# A minibinder against a Pseudonocardiaceae Rieske protein

The target was a Rieske (2Fe-2S) protein from Pseudonocardiaceae.

Target sequence: MRQETNCVLRKSGRAMQEHTDGTAVPVAHEAELPQPGSFVTVDVAGAPLLVVRQDDGSIAVLSNVCRHRGARVELQPSGRRKMFSCPYHRWCYGRDGGIRSMPFDDGFIGVDRVDRSLLHRASTVRHGIVWTTTEPGTELDLDTDALAALDSTTLLHTSRTQLDHTLDDARATLPDGTSVNGLHITDSGSHLEVRTLWASGLRGETSELALWILVPAGAPATDHDAAEARWRSLTA

Starting binder: SDDYRNSFPAELEMRNPETGEMETFFFRVNAATLEILEILAPDGSPMTLEEWNELLDRYGFEPVGPSPDPDIVQEYRRIPR

The two are predicted to dock like this:
């Protein structure tokens, strides 16, 4: 005989739009995070994420949602930190998201200890891209020819921009390319332009665009110059 | 100033009493007020707060008083028949 079970609405480490199948989604290029404590903040389908290089060289994907009141812990788009401190009540988290300090917690979390570390998402690095899932071991096929095109490249530039367009309108502005696993890859001959787009805003009225400029390793100086010129044109 | 940027994602898992399957509903919640700003049904379709409350009534759930756990936005108890 089963007991009656309560259900609870609780803070989540995943996006509203990610719920359906737990697919791996791209959130960053690993070269954006050159040193331990390097971080980027990203909104991926409505999930505020904090992506941090660890001391052991791995990359953690953390929910950028304070375990106290749910405010964003890190407000800067990128940088490097020893610890992350929420600006409201100064709850502090290590680079792995582990709770380190809880000032103003009233000292009462019941008689049992409760871990208040930032929510963690499973992550992996493939083809230089940081991928995250809501379920460990769940993945789309990430070993495709389209993604292999990213191998043996270096990151030249990156940008993250909020567009005043719905996701569908923003997608219509993408240059010709191949879409695979949430990446849109445009081969310009001299370099690759890799983009992601995510809906944002309460009514989906904006989009979050990430852009990475990748140059093949050993590329001639003329290809580097073309990539730079293209970058300046895209960001002017 | 931006309700979206001052909000966080939340979720609720419940067993559908008619099918026996676990279903997840997704929410966006204001960080300052705990107001529910958006709801998505398990199939990804939007729900209004009124539709959510009607679903809770149909499934026999009622809200429970505040939780001391800061991760919990709202708790619901199944009403005995």
């Amino acid at each position: 005989m089963r007991q009656e079970t309560n259900c609870v609405l609780r803070k989540s480490g995943r996006a509203m739009q990610e719920h359906t199948d737990g697919t791996a989604v791209p959130v960053a290029h690993e070269a954006e995070l050159p040193q331990p404590g390097s971080f980027v903040t990203v909104d991926v389908a409505g999930a505020p994420l904090l992506v941090v290089r660890q001391d052991d060289g791995s990359i953690a994907v953390l929910s950028n949602v304070c375990r106290h009141r749910g405010a964003r812990v890190e407000l800067q788009p990128s940088g490097r930190r020893k610890m992350f401190s929420c600006p409201y009540h100064r709850w502090c988290y290590g680079r792995d998201g582990g709770i380190r300090s809880m000032p103003f917690d009233d000292g009462f979390i019941g008689v049992d200890r409760v871990d208040r570390s930032l929510l963690h998402r499973a992550s992996t690095v493939r083809h230089g891209i940081v991928w995250t899932t809501t379920e460990p071991g769940t993945e789309l096929d990430l070993d495709t020819d389209a993604l292999a095109a990213l191998d043996s490249t270096t990151l030249l530039h990156t940008s993250r921009t909020q567009l005043d367009h719905t996701l569908d309108d923003a997608r219509a502005t993408l240059p010709d390319g191949t879409s695979v696993n949430g990446l849109h890859i445009t081969d310009s001959g001299s370099h690759l332009e890799v983009r992601t787009l995510w809906a944002s805003g309460l009514r989906g009225e904006t989009s979050e665009l990430a852009l990475w400029i990748l140059v093949p390793a050993g590329a001639p100086a003329t290809d580097h110059d073309a990539a730079e010129a293209r970058w300046r044109s895209l960001t002017a | 100033s931006d309700d979206y940027r001052n909000s966080f994602p939340a979720e609720l898992e419940m067993r559908n009493p008619e099918t026996g399957e676990m279903e997840t509903f997704f929410f966006r919640v204001n960080a300052a007020t705990l107001e529910i700003l958006e709801i998505l049904a398990p199939d990804g379709s939007p729900m209004t707060l009124e539709e959510w409350n009607e679903l809770l009534d149909r499934y026999g759930f009622e809200p429970v008083g505040p939780s001391p756990d800061p991760d919990i936005v709202q708790e619901y108890r199944r009403i005995p028949r």

All structures here were modeled, and every statement about binding is a prediction from those models, not a measurement.

## Beside the target's N-terminal strand

The first variant, Phe61→Asn, replaced a binder ring that rested on target Cys7. Predicted affinity fell sharply, and no reliable pose emerged. A small polar amide probably could not supply the same nonpolar cover.

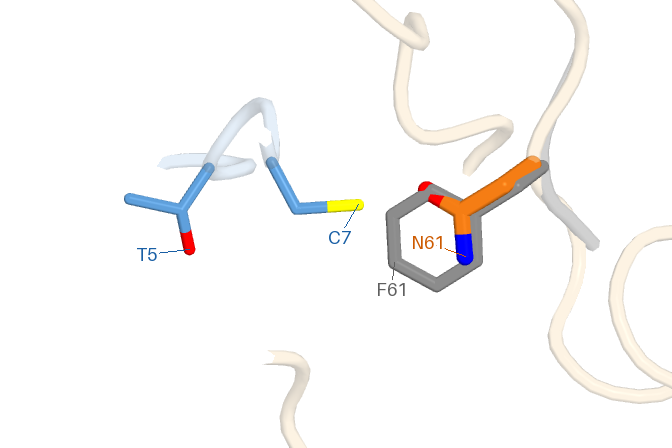
Phe61→Asn overlaid on the earlier pose near Thr5 and Cys7, with the old side chain gray, the new one orange and target residues blue. The close-ups each come from a single predicted structure, whose polar contacts are dashed; the discussion ignores those that don't recur across predictions.

Phe27→His changed a second-strand residue lying against target Leu9. Computed binding went up, making this the incumbent. Histidine kept the contact, and binder Gln74 now also touched that leucine, though these small differences do not clearly explain the gain.

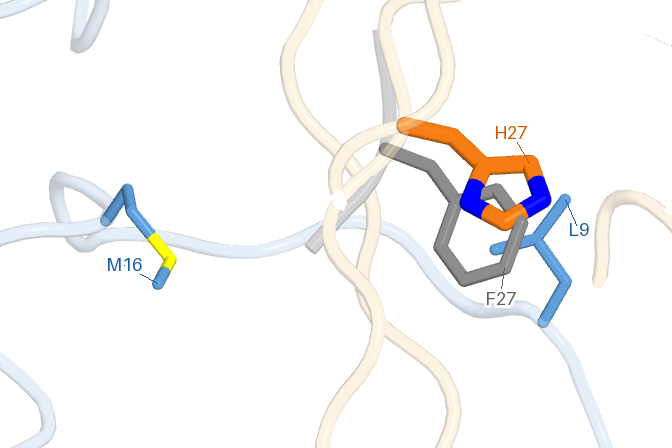
Phe27→His beside target Leu9 and Met16.

## The binder's N-terminal loop and first strand

In Arg5→Tyr + Glu38→Pro + Asp43→Asn, the arginine had made a backbone hydrogen bond to target Arg72, while the two acids grazed target Leu202 and Met16, respectively. Predicted affinity rose, and all three swaps joined His27 in the incumbent. Tyr5 kept the bond, lay against Arg72 and hydrogen-bonded to target Gln162. Pro38 settled onto Leu202, while Asn43 remained peripheral. Elsewhere, binder Pro9 reached target Ala15, and binder Ile36 gained a contact with target Leu9 as Gln74 lost one. Better packing may have helped, but this variant alone could not apportion the credit.

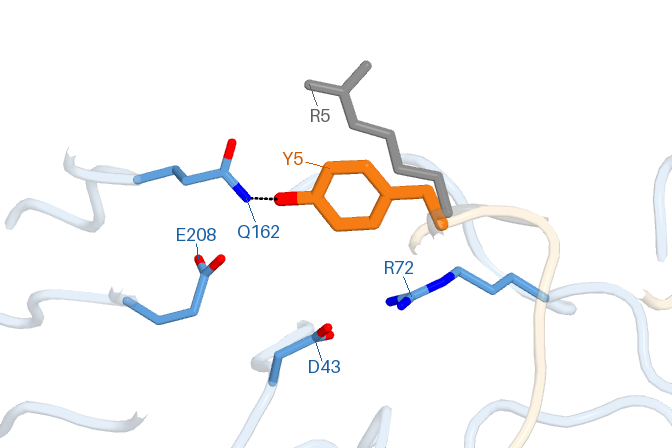
Arg5→Tyr among target Asp43, Arg72, Gln162 and Glu208.

Pro9→Phe + Ile36→Tyr + Tyr76→Ile altered three contacts. Pro9 had paired its backbone with target Ser12 and touched Arg14, Ala15 and Pro48; Ile36 had met target Leu9; Tyr76 had paired with and covered target Cys7. Computed binding went far down, leaving no credible complex. The new rings may have crowded the interface, or Cys7 may have lost its cover.

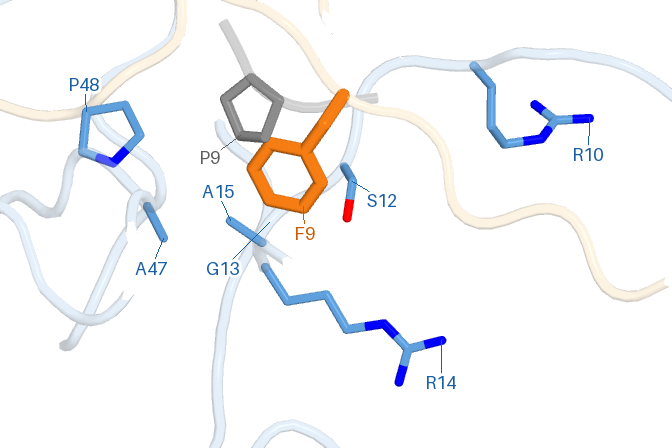
Pro9→Phe overlaid on the earlier pose near target Ser12, Arg14, Ala15 and Pro48.

Tyr4→Asp exchanged a residue that hydrogen-bonded to target Asp43 and lay across target Ser200, Gly201 and Leu202. The result was a steep fall in predicted affinity, with the pose uncertain. Aspartate likely forfeited the ring's packing while bringing negative charge toward another acid.

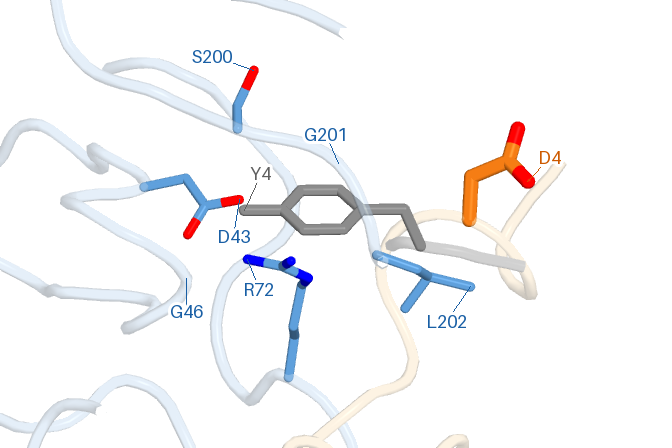
Tyr4→Asp near target Asp43, Ser200, Gly201 and Leu202.

## The binder loop facing Lys11 and Arg67

Arg28→Tyr + Asp71→Ser + Glu75→Asp changed three charged residues. Arg28 had hydrogen-bonded to the backbone of target Gly46, Asp71 had paired with target Lys11 and formed a salt bridge to Arg67, and Glu75 had hydrogen-bonded to target Asn6 and touched Val8. Computed binding dropped heavily, and the binder could not be placed with confidence. Serine cannot form a salt bridge, but any of the swaps could have been responsible.

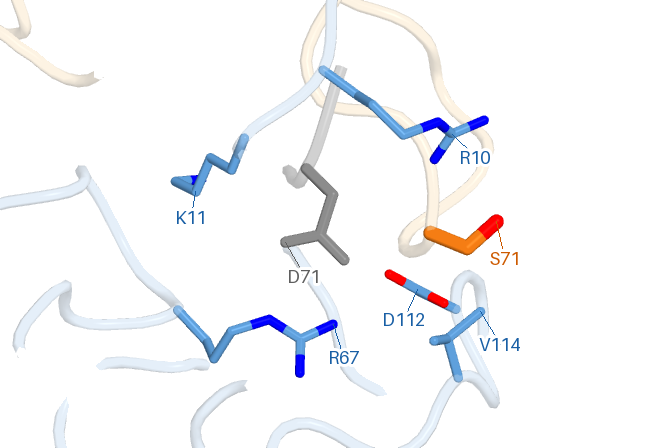
Asp71→Ser overlaid on the earlier pose near target Lys11 and Arg67.

Before Phe8→Met + Pro38→Asn + Asp69→Trp, the phenylalanine sat against target Lys11, Val65 and Gly70, the proline met target Leu202, and the aspartate had no steady partner. Predicted affinity fell a long way, with no dependable arrangement. Trading two rigid nonpolar rings for flexible or polar groups plausibly weakened the packing.

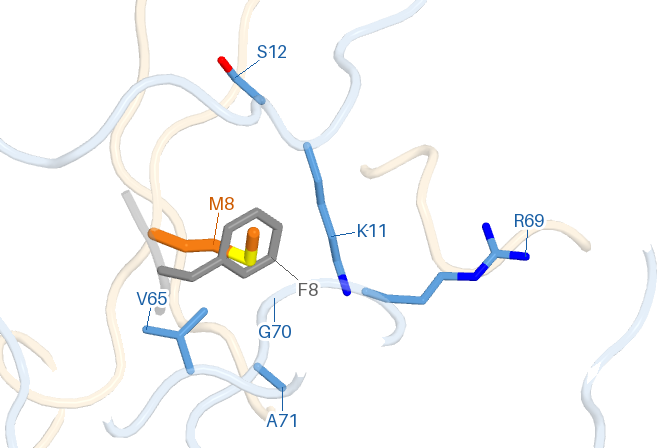
Phe8→Met near target Lys11, Val65 and Gly70.

Gly44→Arg + Pro68→Asp + Pro70→Gly involved two residues that only brushed target Met16 and Phe108, respectively, plus Pro70, which leaned on Phe108 and hydrogen-bonded through its backbone to target Lys11. Computed binding went down steeply, and the pose was unresolved. Removing both prolines may have loosened the loop, although losing the glycine could also have strained the fold.

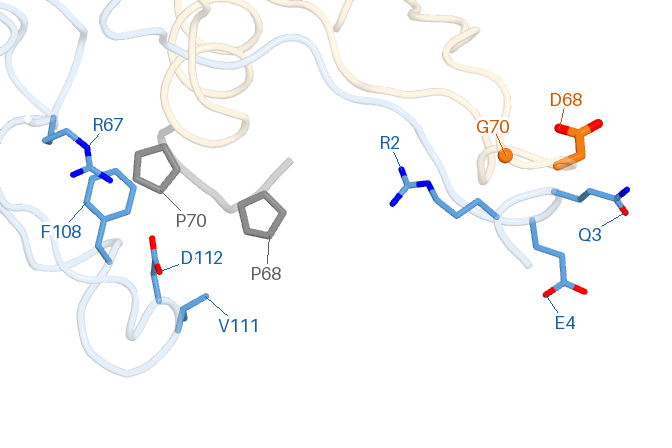
Pro70→Gly + Pro68→Asp overlaid on the earlier pose near target Arg67 and Phe108.

Asp69→Glu + Asp71→Glu + Tyr76→Phe lengthened the unpartnered acid and the one bridging to target Arg67, and removed the hydroxyl from the ring on target Cys7. Predicted affinity fell. Yet Glu69 gained a salt bridge to target Arg116, Glu71 kept its bonds and added packing on Arg67, and Phe76 preserved the Cys7 contacts. The contacts did not account for the decline.

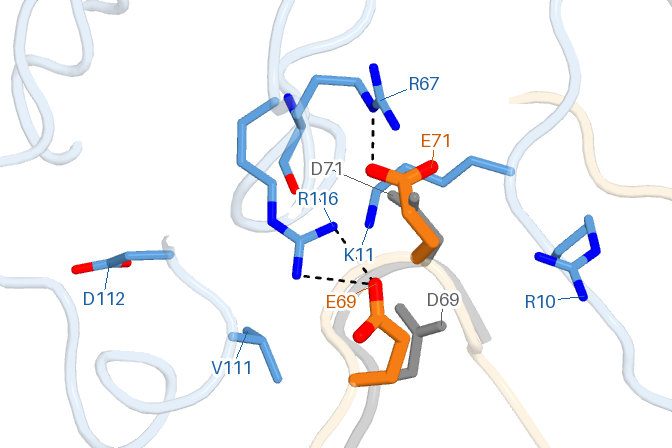
Asp71→Glu + Asp69→Glu near target Lys11, Arg67 and Arg116.

## The Arg72 patch and the paired strands

Tyr5→Arg restored the starting residue in place of the ring that contacted target Arg72 and Gln162. Down went computed binding. Arginine kept the backbone bond and formed a salt bridge with target Glu208, but lost the Arg72 packing and the Gln162 bond. This isolated a benefit of tyrosine, probably because a neutral ring suits the neighboring arginine better than a second positive charge does.

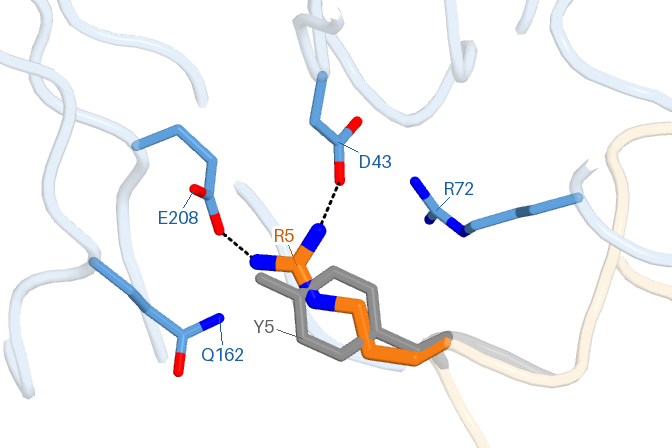
Tyr5→Arg among target Arg72, Gln162 and Glu208.

Glu11→Asn + Gln74→Asn + Glu75→Asp shortened three strand residues. Glu11 had paired with target Arg10, hydrogen-bonded to Ser12 and formed a salt bridge with Arg14; Gln74 had paired with target Leu9; Glu75 had contacted target Asn6 and Val8. Predicted affinity fell drastically, without a trustworthy pose. Asparagine and aspartate have less reach and favor strands poorly, which may have disrupted the pairing.

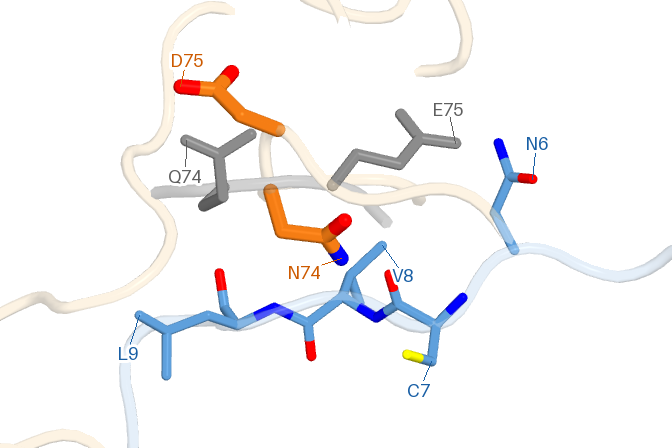
Glu75→Asp + Gln74→Asn overlaid on the earlier pose along target Asn6 to Leu9.

Gln74→Ile changed just the residue whose backbone paired with target Leu9. Computed binding held about level, so the incumbent stayed. Isoleucine kept the pairing and added side-chain contact with Leu9, while binder Asn43 gained a hydrogen bond to the backbone of target Gly201. This position seemed to contribute mainly through its backbone.

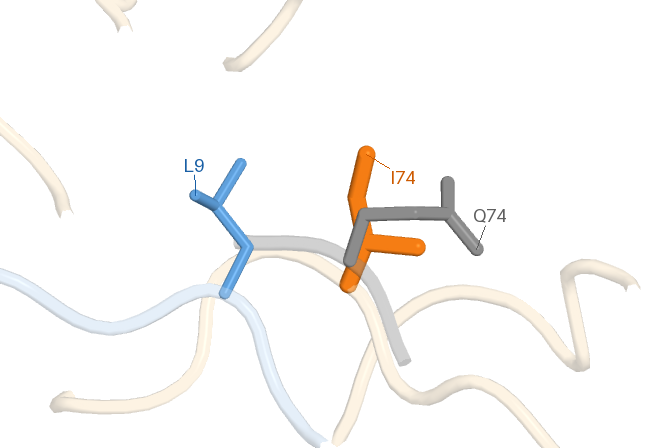
Gln74→Ile beside target Leu9.

Pro9→Tyr + Ala10→Tyr + Asp71→Trp put large rings where binder residues had met target Ser12 and Pro48, Leu9, and Lys11 and Arg67, respectively. A large fall in predicted affinity followed, and no convincing complex formed in the model. Crowding along the paired strands and loss of the Arg67 salt bridge were both plausible causes.

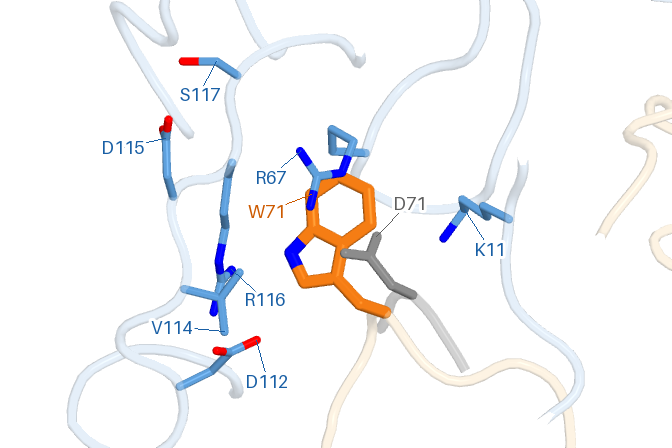
Asp71→Trp overlaid on the earlier pose near target Lys11, Arg67 and Arg116.

## The binder's second strand and nearby loops

Arg28→Lys kept the charge of a residue that hydrogen-bonded to the backbone of target Gly46, close to target Arg72. Computed binding went down. Lysine retained the bond and touched Gly46 and Leu202, but binder Tyr4 lost its bond to target Asp43, Tyr5 its packing on target Arg72, and Pro9 its contact with target Arg14. Arginine may have helped hold these neighbors in position.

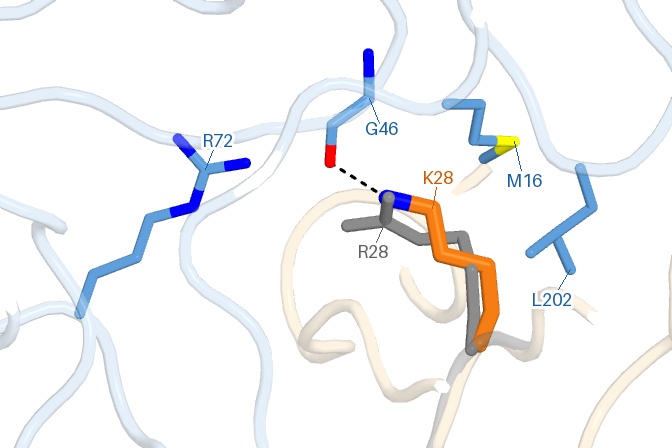
Arg28→Lys near target Gly46, Arg72 and Leu202.

Tyr4→Glu placed a longer acid where the ring had bonded to target Asp43 and covered Ser200 to Leu202. Predicted affinity fell severely, and the binder's placement became unreliable. With both acids faring alike, lost packing and repulsion from Asp43 seemed likelier causes than insufficient reach.

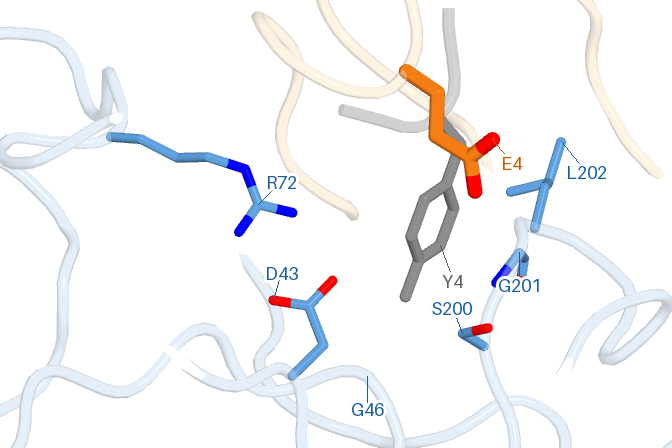
Tyr4→Glu near target Asp43, Ser200, Gly201 and Leu202.

Tyr5→Arg + Phe26→Gln + Pro70→Asp removed rings that had rested on target Arg72, on Arg14 through Met16, and on Phe108, respectively. Computed binding plunged, and no pose was well supported. Since Tyr5→Arg alone had cost less, lost nonpolar contact at one or both other sites probably added to the damage.

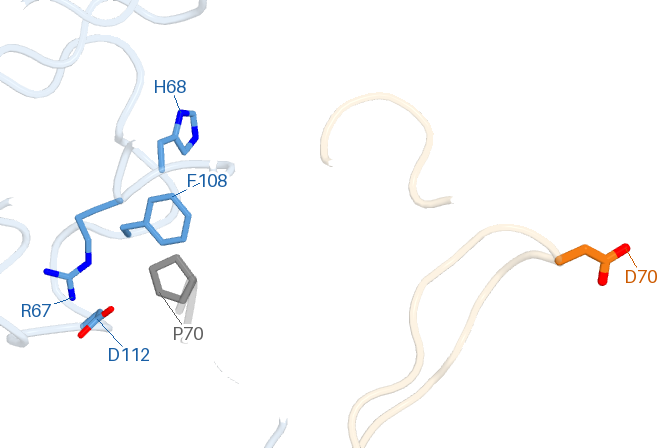
Pro70→Asp overlaid on the earlier pose near target Arg67, His68 and Phe108.

In Ser7→Met + Phe26→Met + Glu75→Gln, the serine had skimmed target Leu202, the phenylalanine had covered target Arg14 through Met16, and the glutamate had contacted target Asn6 and Val8. Predicted affinity dropped greatly, leaving the binding mode in doubt. Methionine may have been a poor substitute for the flat ring, but no swap was isolated.

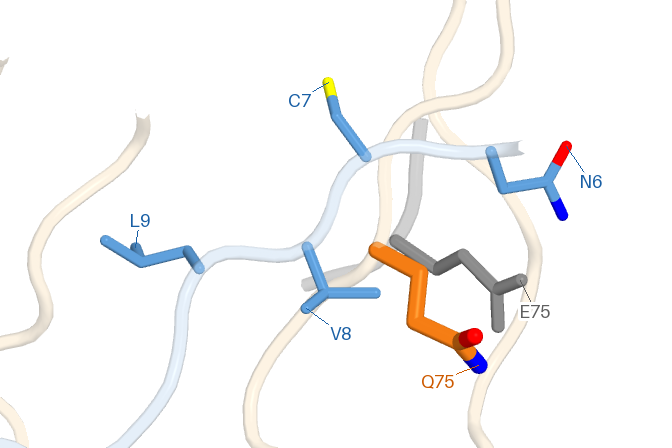
Glu75→Gln overlaid on the earlier pose along target Asn6 to Leu9.

Thr24→Ser removed a methyl group from a residue in marginal contact with target Arg14. Computed binding went down. Serine made the same faint contact, so the interface offered no explanation; threonine's greater preference for strands may have mattered.

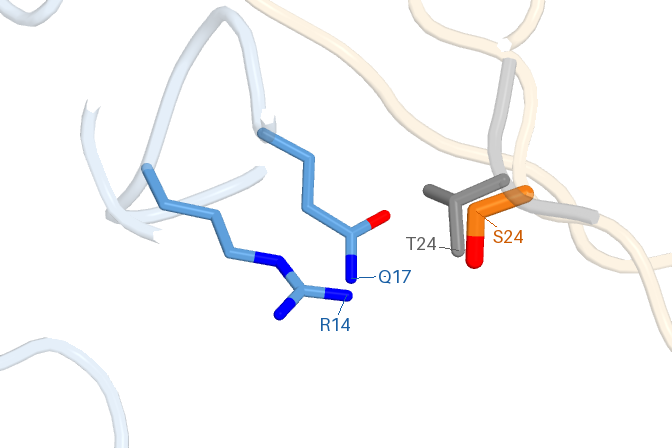
Thr24→Ser near target Arg14 and Gln17.

## What the target asks of a binder

The best design carried Arg5→Tyr + Phe27→His + Glu38→Pro + Asp43→Asn, with a confidently modeled interface and higher predicted affinity than the start.

Final binder: SDDYYNSFPAELEMRNPETGEMETFFHRVNAATLEILPILAPNGSPMTLEEWNELLDRYGFEPVGPSPDPDIVQEYRRIPR

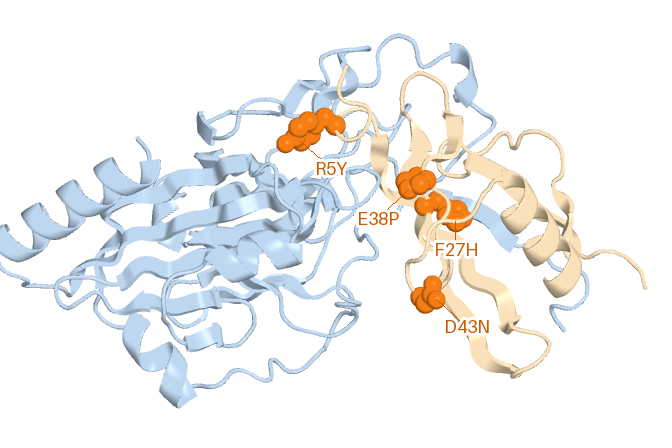
The whole final complex, with the target pale blue, the binder pale orange and side chains that differ from the start as orange spheres.

The predictions favored a binder whose first and fifth strands paired with the target segment from Cys7 to Ser12. Single swaps supported binder Phe61 against target Cys7, His27 beside target Leu9, Tyr4 between target Asp43 and Leu202, and Tyr5 against target Arg72. They also favored arginine over lysine at binder position 28 and threonine over serine at 24, while 74 accepted glutamine or isoleucine.

Combined swaps gave weaker grounds for keeping the binder's aromatic rings at 8, 26 and 76, compact residues at 9 and 10, prolines at 38 and 70, and acids at 11, 71 and 75. The predictions argued against acids at binder position 4, arginine at 5, a small polar residue at 61 and, less certainly, added bulk along the paired strands. An extra salt bridge or contact did not by itself ensure higher predicted affinity.